The target is a copper amine oxidase-like N-terminal domain-containing protein from Caldisericota.

Target sequence: MLVNDKFIDTDAAPVIINSRTLVPIRFISEALGANVQWFDKDKKVLIRLKNTEVSLFIENPKAYVDGKEVTIDPQNSKVVPIIIGGRTFVPIRFISEAFGANVQWDPFLRQVTITLEG

Starting nanobody: EVKLVESGGGLVQPGGSLRLSCAASGSISNFIAMGWYRQTPGKQRDLVADILNTGSPYYGDSVKGRFTISRDNTKNTVYLQMNSLKPEDTAVYYCYGFSSGGRRYWGQGTQVTVSS

Co-folded model of the target and the binder:
Amino acid sequence: MLVNDKFIDTDAAPVIINSRTLVPIRFISEALGANVQWFDKDKKVLIRLKNTEVSLFIENPKAYVDGKEVTIDPQNSKVVPIIIGGRTFVPIRFISEAFGANVQWDPFLRQVTITLEG
Amino acid sequence: EVKLVESGGGLVQPGGSLRLSCAASGSISNFIAMGWYRQTPGKQRDLVADILNTGSPYYGDSVKGRFTISRDNTKNTVYLQMNSLKPEDTAVYYCYGFSSGGRRYWGQGTQVTVSS
Repeated sequence: MLVNDKFIDTDAAPVIINSRTLVPIRFISEALGANVQWFDKDKKVLIRLKNTEVSLFIENPKAYVDGKEVTIDPQNSKVVPIIIGGRTFVPIRFISEAFGANVQWDPFLRQVTITLEG
Repeated sequence: EVKLVESGGGLVQPGGSLRLSCAASGSISNFIAMGWYRQTPGKQRDLVADILNTGSPYYGDSVKGRFTISRDNTKNTVYLQMNSLKPEDTAVYYCYGFSSGGRRYWGQGTQVTVSS
């Protein structure tokens, strides 16, 4: 998985669920340098980077960006944050868009490239 | 119809070993993840280990270093090698599978008892 034009060596790969790419939440913290917090009571993932805060809720198609409710994928309501075994997966396109990143998917290499714009 | 069938449970002394197997049968051929949860009476199911279709494993803290998970994608089978077993590992072990369509599947469970 490549982030900011650097390859990140990890044993957890992106997955495709309901025709959308999801990544382990640890990739988001490591790749973007974001602060990620888990709240077990609410099944909530809180992601902070620079001046932006994103709240996601497991199996919920709605999220909050800086306190404002948005739909994670308006074209596909089945796209939600999800826990698979011991890993939390989040929709990469939504996260990258919320933090102003450019997302490229290479279907041949099965590789996601995330570049922060700016 | 999809069925997950566990085998390999039983009674073992502390420090002993067991190997669990779980085979998937039926129409589904594409599990993103397969793995194991365990449950003691009156408690919720706890993750033991899982493994992605890419081969990437994950282990719960209490079993890391003692248990090894593996899978054979051609047989739709997941294995759990349990070494250095402790009385605290006593539980019903449930196989689970997670499909690309976002569905979770559970086996019926197999009892593992670690006792003198």

Every structure and binding effect here is computed, not measured.

Trial 1 combines S56H and Y58D in CDR2 with R104K in CDR3, and the variant looks like a worse predicted binder than the start. S56 originally hydrogen-bonds to target D11 and R87, Y58 rests on target G86, and R104 reaches target E59 and I83. The variant has no reliable pose, and blame can't be divided among the swaps.

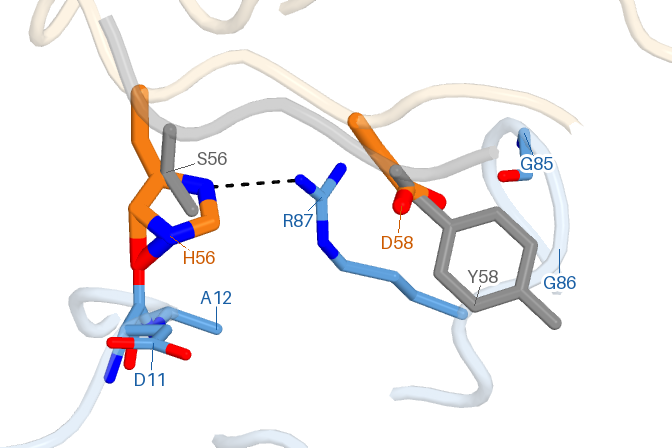
S56H and Y58D near target D11, G86 and R87, with old side chains gray, new ones orange and target residues blue. These views use one predicted model apiece and draw its polar contacts as dashes; only those that persist from model to model count as bonds in the text.

Trial 2 looks at G101A in CDR3. Predicted call: essentially no effect on binding. Glycine and alanine both just graze target N18, so the added methyl apparently finds little to do. The starting design stays.

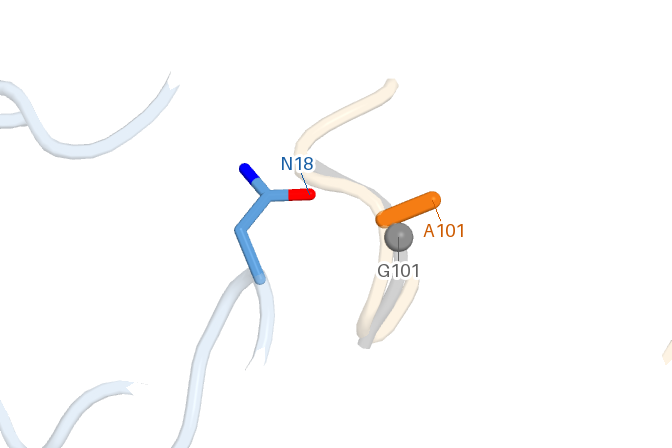
G101A beside target N18.

In trial 3, S56Y, S100V and R104M are predicted to be very detrimental to binding. No clear pose emerges. Methionine cannot keep R104's salt bridge to target E59, and tyrosine may be too large where S56 meets target D11 and R87.

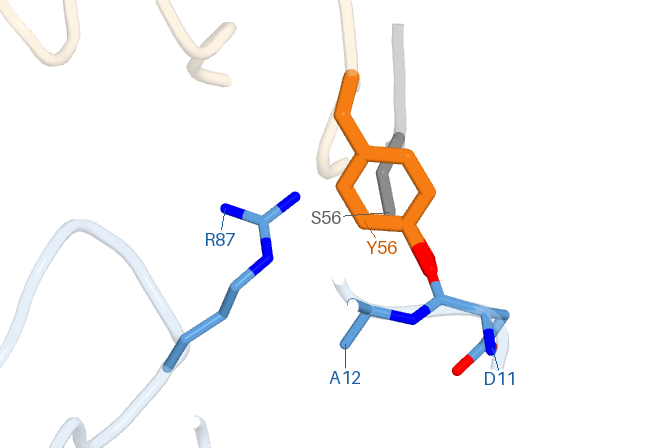
S56Y near target D11, A12 and R87.

Trial 4, S100N in CDR3, yields a binder expected to grip about as firmly as the start, and isn't kept. Both residues hydrogen-bond to target N18 backbone to backbone, which probably explains the tolerance.

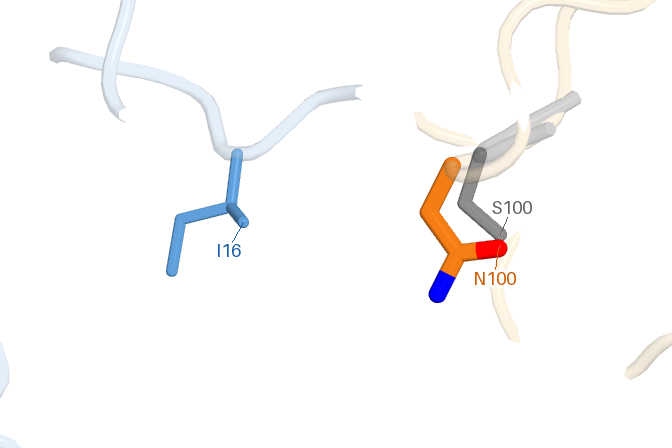
S100N beside target I16.

With A33Y, D50E and F98R, trial 5 looks like a far worse predicted binder, of uncertain placement. F98 in CDR3 normally covers target I17, I82 and I84, a greasy patch unlikely to welcome arginine. Tyrosine in CDR1 may also crowd target I84, while glutamate lengthens the acid paired with target R87.

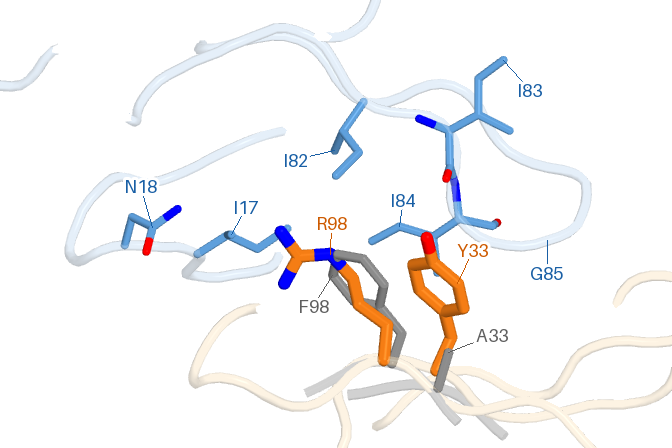
F98R and A33Y laid onto the earlier pose, near target I17, I82 and I84.

Trial 6 tests Y58N, S100D and R104N. Predicted call: greatly reduced binding. The ring lying against target G86 and the charge paired with target E59 both disappear. Either could matter, but there is no dependable pose to check.

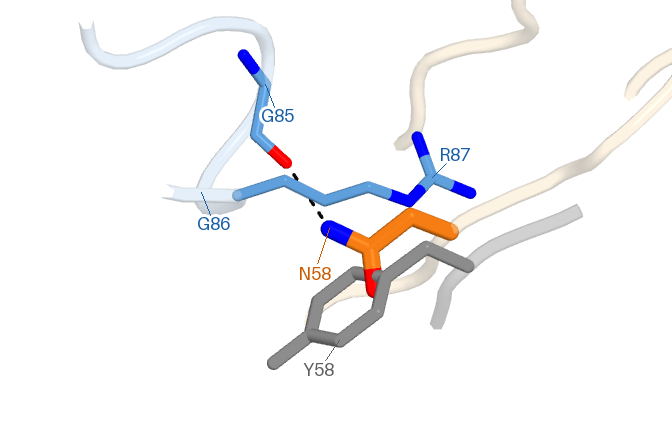
Y58N near target G85, G86 and R87.

In trial 7, L52W in CDR2 is expected to be highly detrimental to binding. Leucine sits against target R87, and the much larger indole plausibly doesn't fit there, though the variant's position is unresolved.

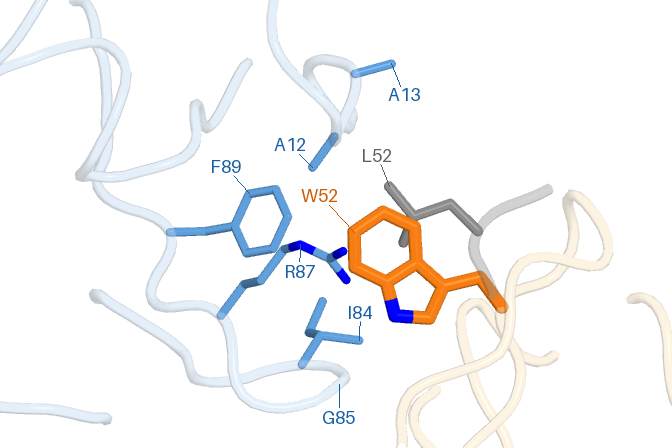
L52W near target A13, I84, R87 and F89.

Trial 8 makes D50E, Y96L and G102K, yielding a binder predicted to grip far less firmly, with no settled pose. Leucine lacks the hydroxyl Y96 can offer the backbone of target G85. The other swaps alter the partner of target R87 and put a charge near target I17.

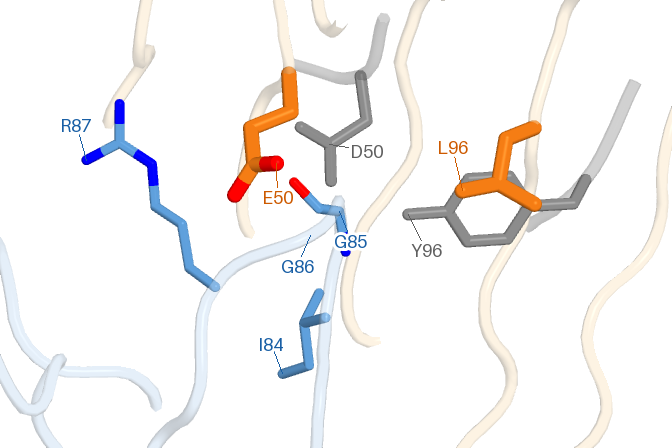
D50E and Y96L near target I84, G85 and R87.

The G102F variant of trial 9 looks like a much worse predicted binder. This CDR3 glycine only brushes target I17, so lost contacts don't explain it, and the variant can't be placed reliably. The loop may need glycine's flexibility or small size.

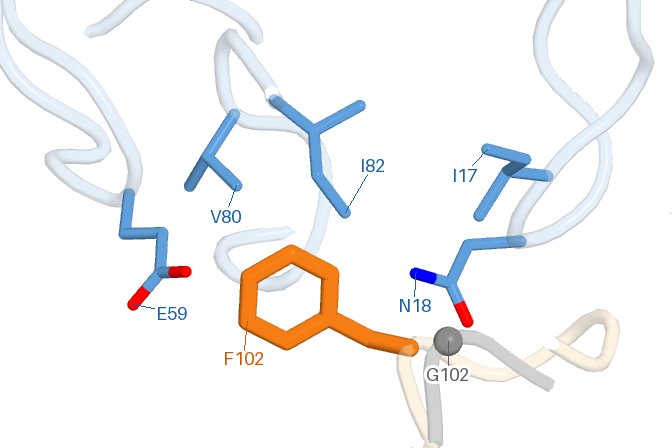
G102F near target I17, N18, E59 and I82.

Trial 10 tries L52G, S100K and G101A. Predicted call: sharply reduced binding, without a trustworthy pose. G101A alone is neutral, so suspicion falls on removing the leucine against target R87 or adding lysine near target N18.

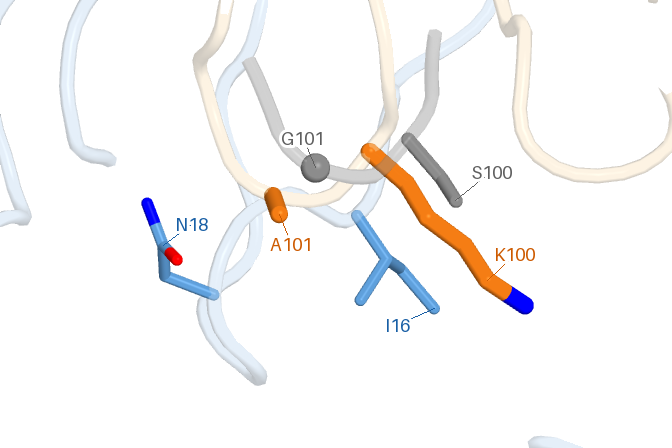
S100K and G101A near target I16 and N18.

In trial 11, I32A in CDR1 is predicted to be beneficial for binding. Isoleucine presses on target V15 and I17, whereas alanine only skims I17. Meanwhile, binder L52 gains contact with target V15, and binder P57 loses its backbone hydrogen bond to target R87. Trimming the side chain may let CDR2 settle differently. I32A is carried forward.

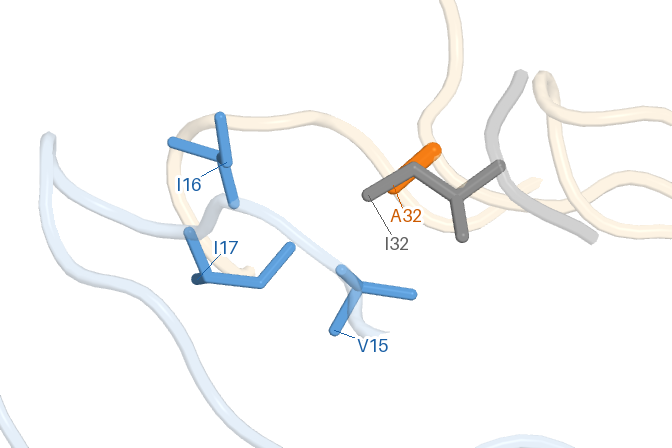
I32A near target V15, I16 and I17.

Trial 12 adds D50K, L52K and S100R, giving a far weaker modelled grip than the best design so far. The pose is uncertain, but K50 would turn attraction to target R87 into repulsion, and K52 would put a charge where leucine meets target V15, R87 and F89.

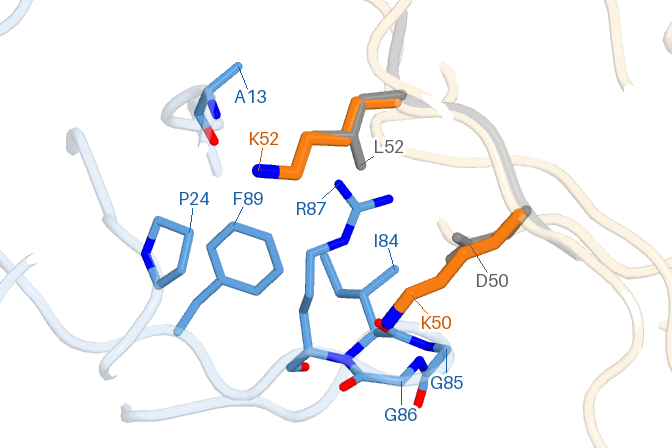
L52K and D50K laid onto the earlier pose, near target A13, R87 and F89.

With S56G, F98L and G101E, trial 13 looks like a better predicted binder than the best design so far. G56 gives up serine's hydrogen bonds to target D11 and R87, L98 keeps target I17 and I84 but not I82, and E101 hardly reaches target I17 and N18. Elsewhere, binder A32 closes onto target I17, and framework Y37 gains packing and a hydrogen bond with target G85. Binder L52 loses its packing with target V15 and R87, as does binder Y58 with target G86. The gain may reflect a reseated interface, with no single swap earning the credit. All three are kept.

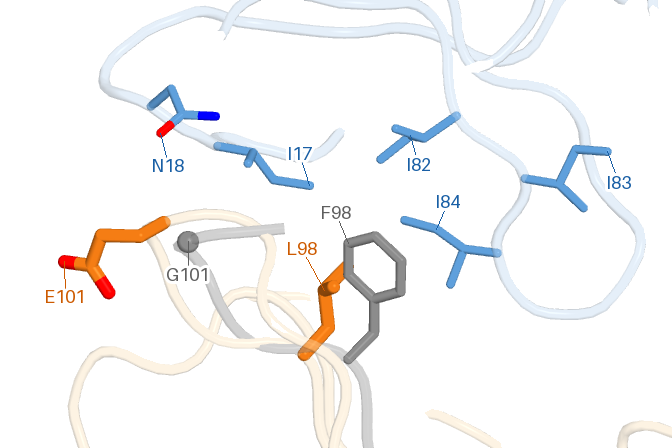
F98L and G101E near target I17, N18, I82 and I84.

Trial 14 looks at D50E alone in CDR2. Predicted call: much weaker binding. The salt bridge to target R87 disappears, leaving glutamate grazing target I84 and G85. Binder N53 also lets go of target I16, and binder Y37 loses its packing against target G85. Since the charge is unchanged, length is probably the problem.

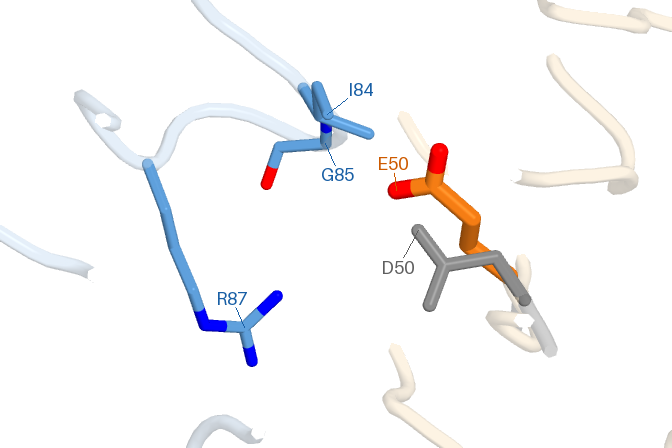
D50E near target I84, G85 and R87.

In trial 15, P57A, S99T and S100N are expected to benefit binding relative to the best design so far. Local contacts don't explain why: position 57 still has no steady partner, 99 still brushes target I17, and 100 keeps its backbone bond to target N18. Binder L52 regains target V15, but binder Y37 loses packing with target G85, binder T54 a hydrogen bond to target R110, and binder R104 its salt bridge to target E59. A change in loop shape is one possibility. All three swaps are carried forward.

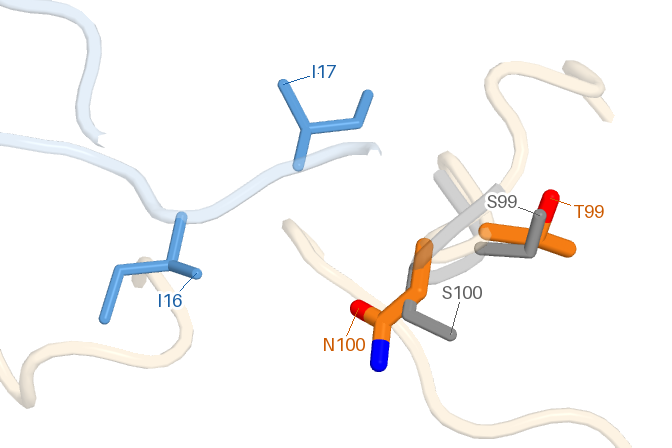
S100N and S99T near target I16 and I17.

Trial 16, with L52T, T54S and Y58R, yields a binder predicted to hold on far less firmly, in no definite pose. The smaller residues probably thin the packing of L52 against target A13, V15 and F89, and of T54 against target P14, V15, I16 and W105. Arginine may also repel target R87, where Y58 now rests.

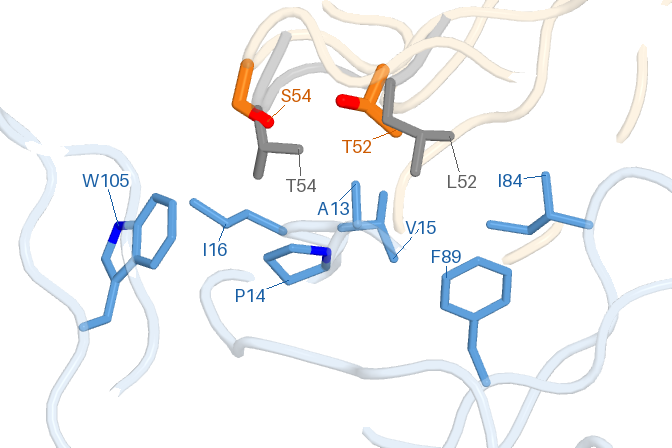
T54S and L52T laid onto the earlier pose, near target P14, V15, F89 and W105.

With L52W, E101Y and G102V, trial 17 looks like a far worse predicted binder than the best design so far, and its placement is unclear. Tryptophan may overfill the space by target A13, V15 and F89, and valine may strain the loop near target I17, echoing trials 7 and 9.

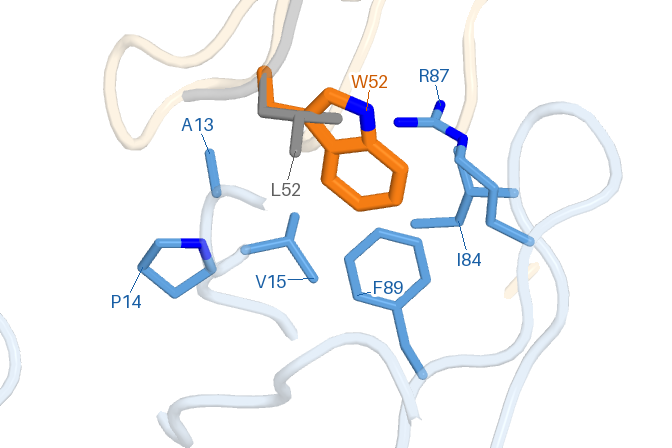
L52W laid onto the earlier pose, near target A13, V15, R87 and F89.

The overall best is the trial 15 design, carrying I32A, S56G, P57A, F98L, S99T, S100N and G101E. It is predicted to bind far better than the start, through a confidently modelled interface.

Final sequence: EVKLVESGGGLVQPGGSLRLSCAASGSISNFAAMGWYRQTPGKQRDLVADILNTGGAYYGDSVKGRFTISRDNTKNTVYLQMNSLKPEDTAVYYCYGLTNEGRRYWGQGTQVTVSS

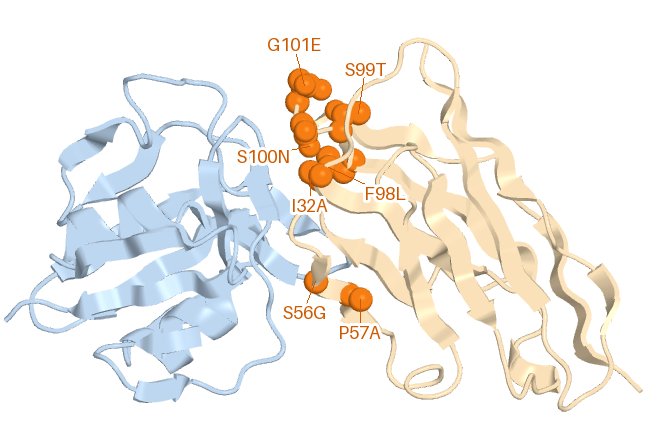
The final complex, with the target pale blue, the binder pale orange and side chains that differ from the start as orange spheres.

For this target, the predictions favor modestly sized nonpolar side chains against its hydrophobic strands: binder A32 on target I17, L98 on target I17 and I84, and L52 on target A13, V15 and F89. Target R87 is best served by a short acid, binder D50, with binder Y58 alongside, while framework L47 covers target G85. Hydrogen bonds to the target's backbone complete the interface, from binder N53, T54, N100 and R104 to target I16, P14, N18 and I83, respectively, with T54 also supplying packing.

The clearest things to avoid are glutamate at binder position 50, tryptophan at 52 and phenylalanine at 102, each strongly disfavored alone. Positive charge facing target R87 or the isoleucine patch, shrinking binder L52, and replacing binder Y58 or R104 also look unfavorable, though that evidence comes only from combined swaps.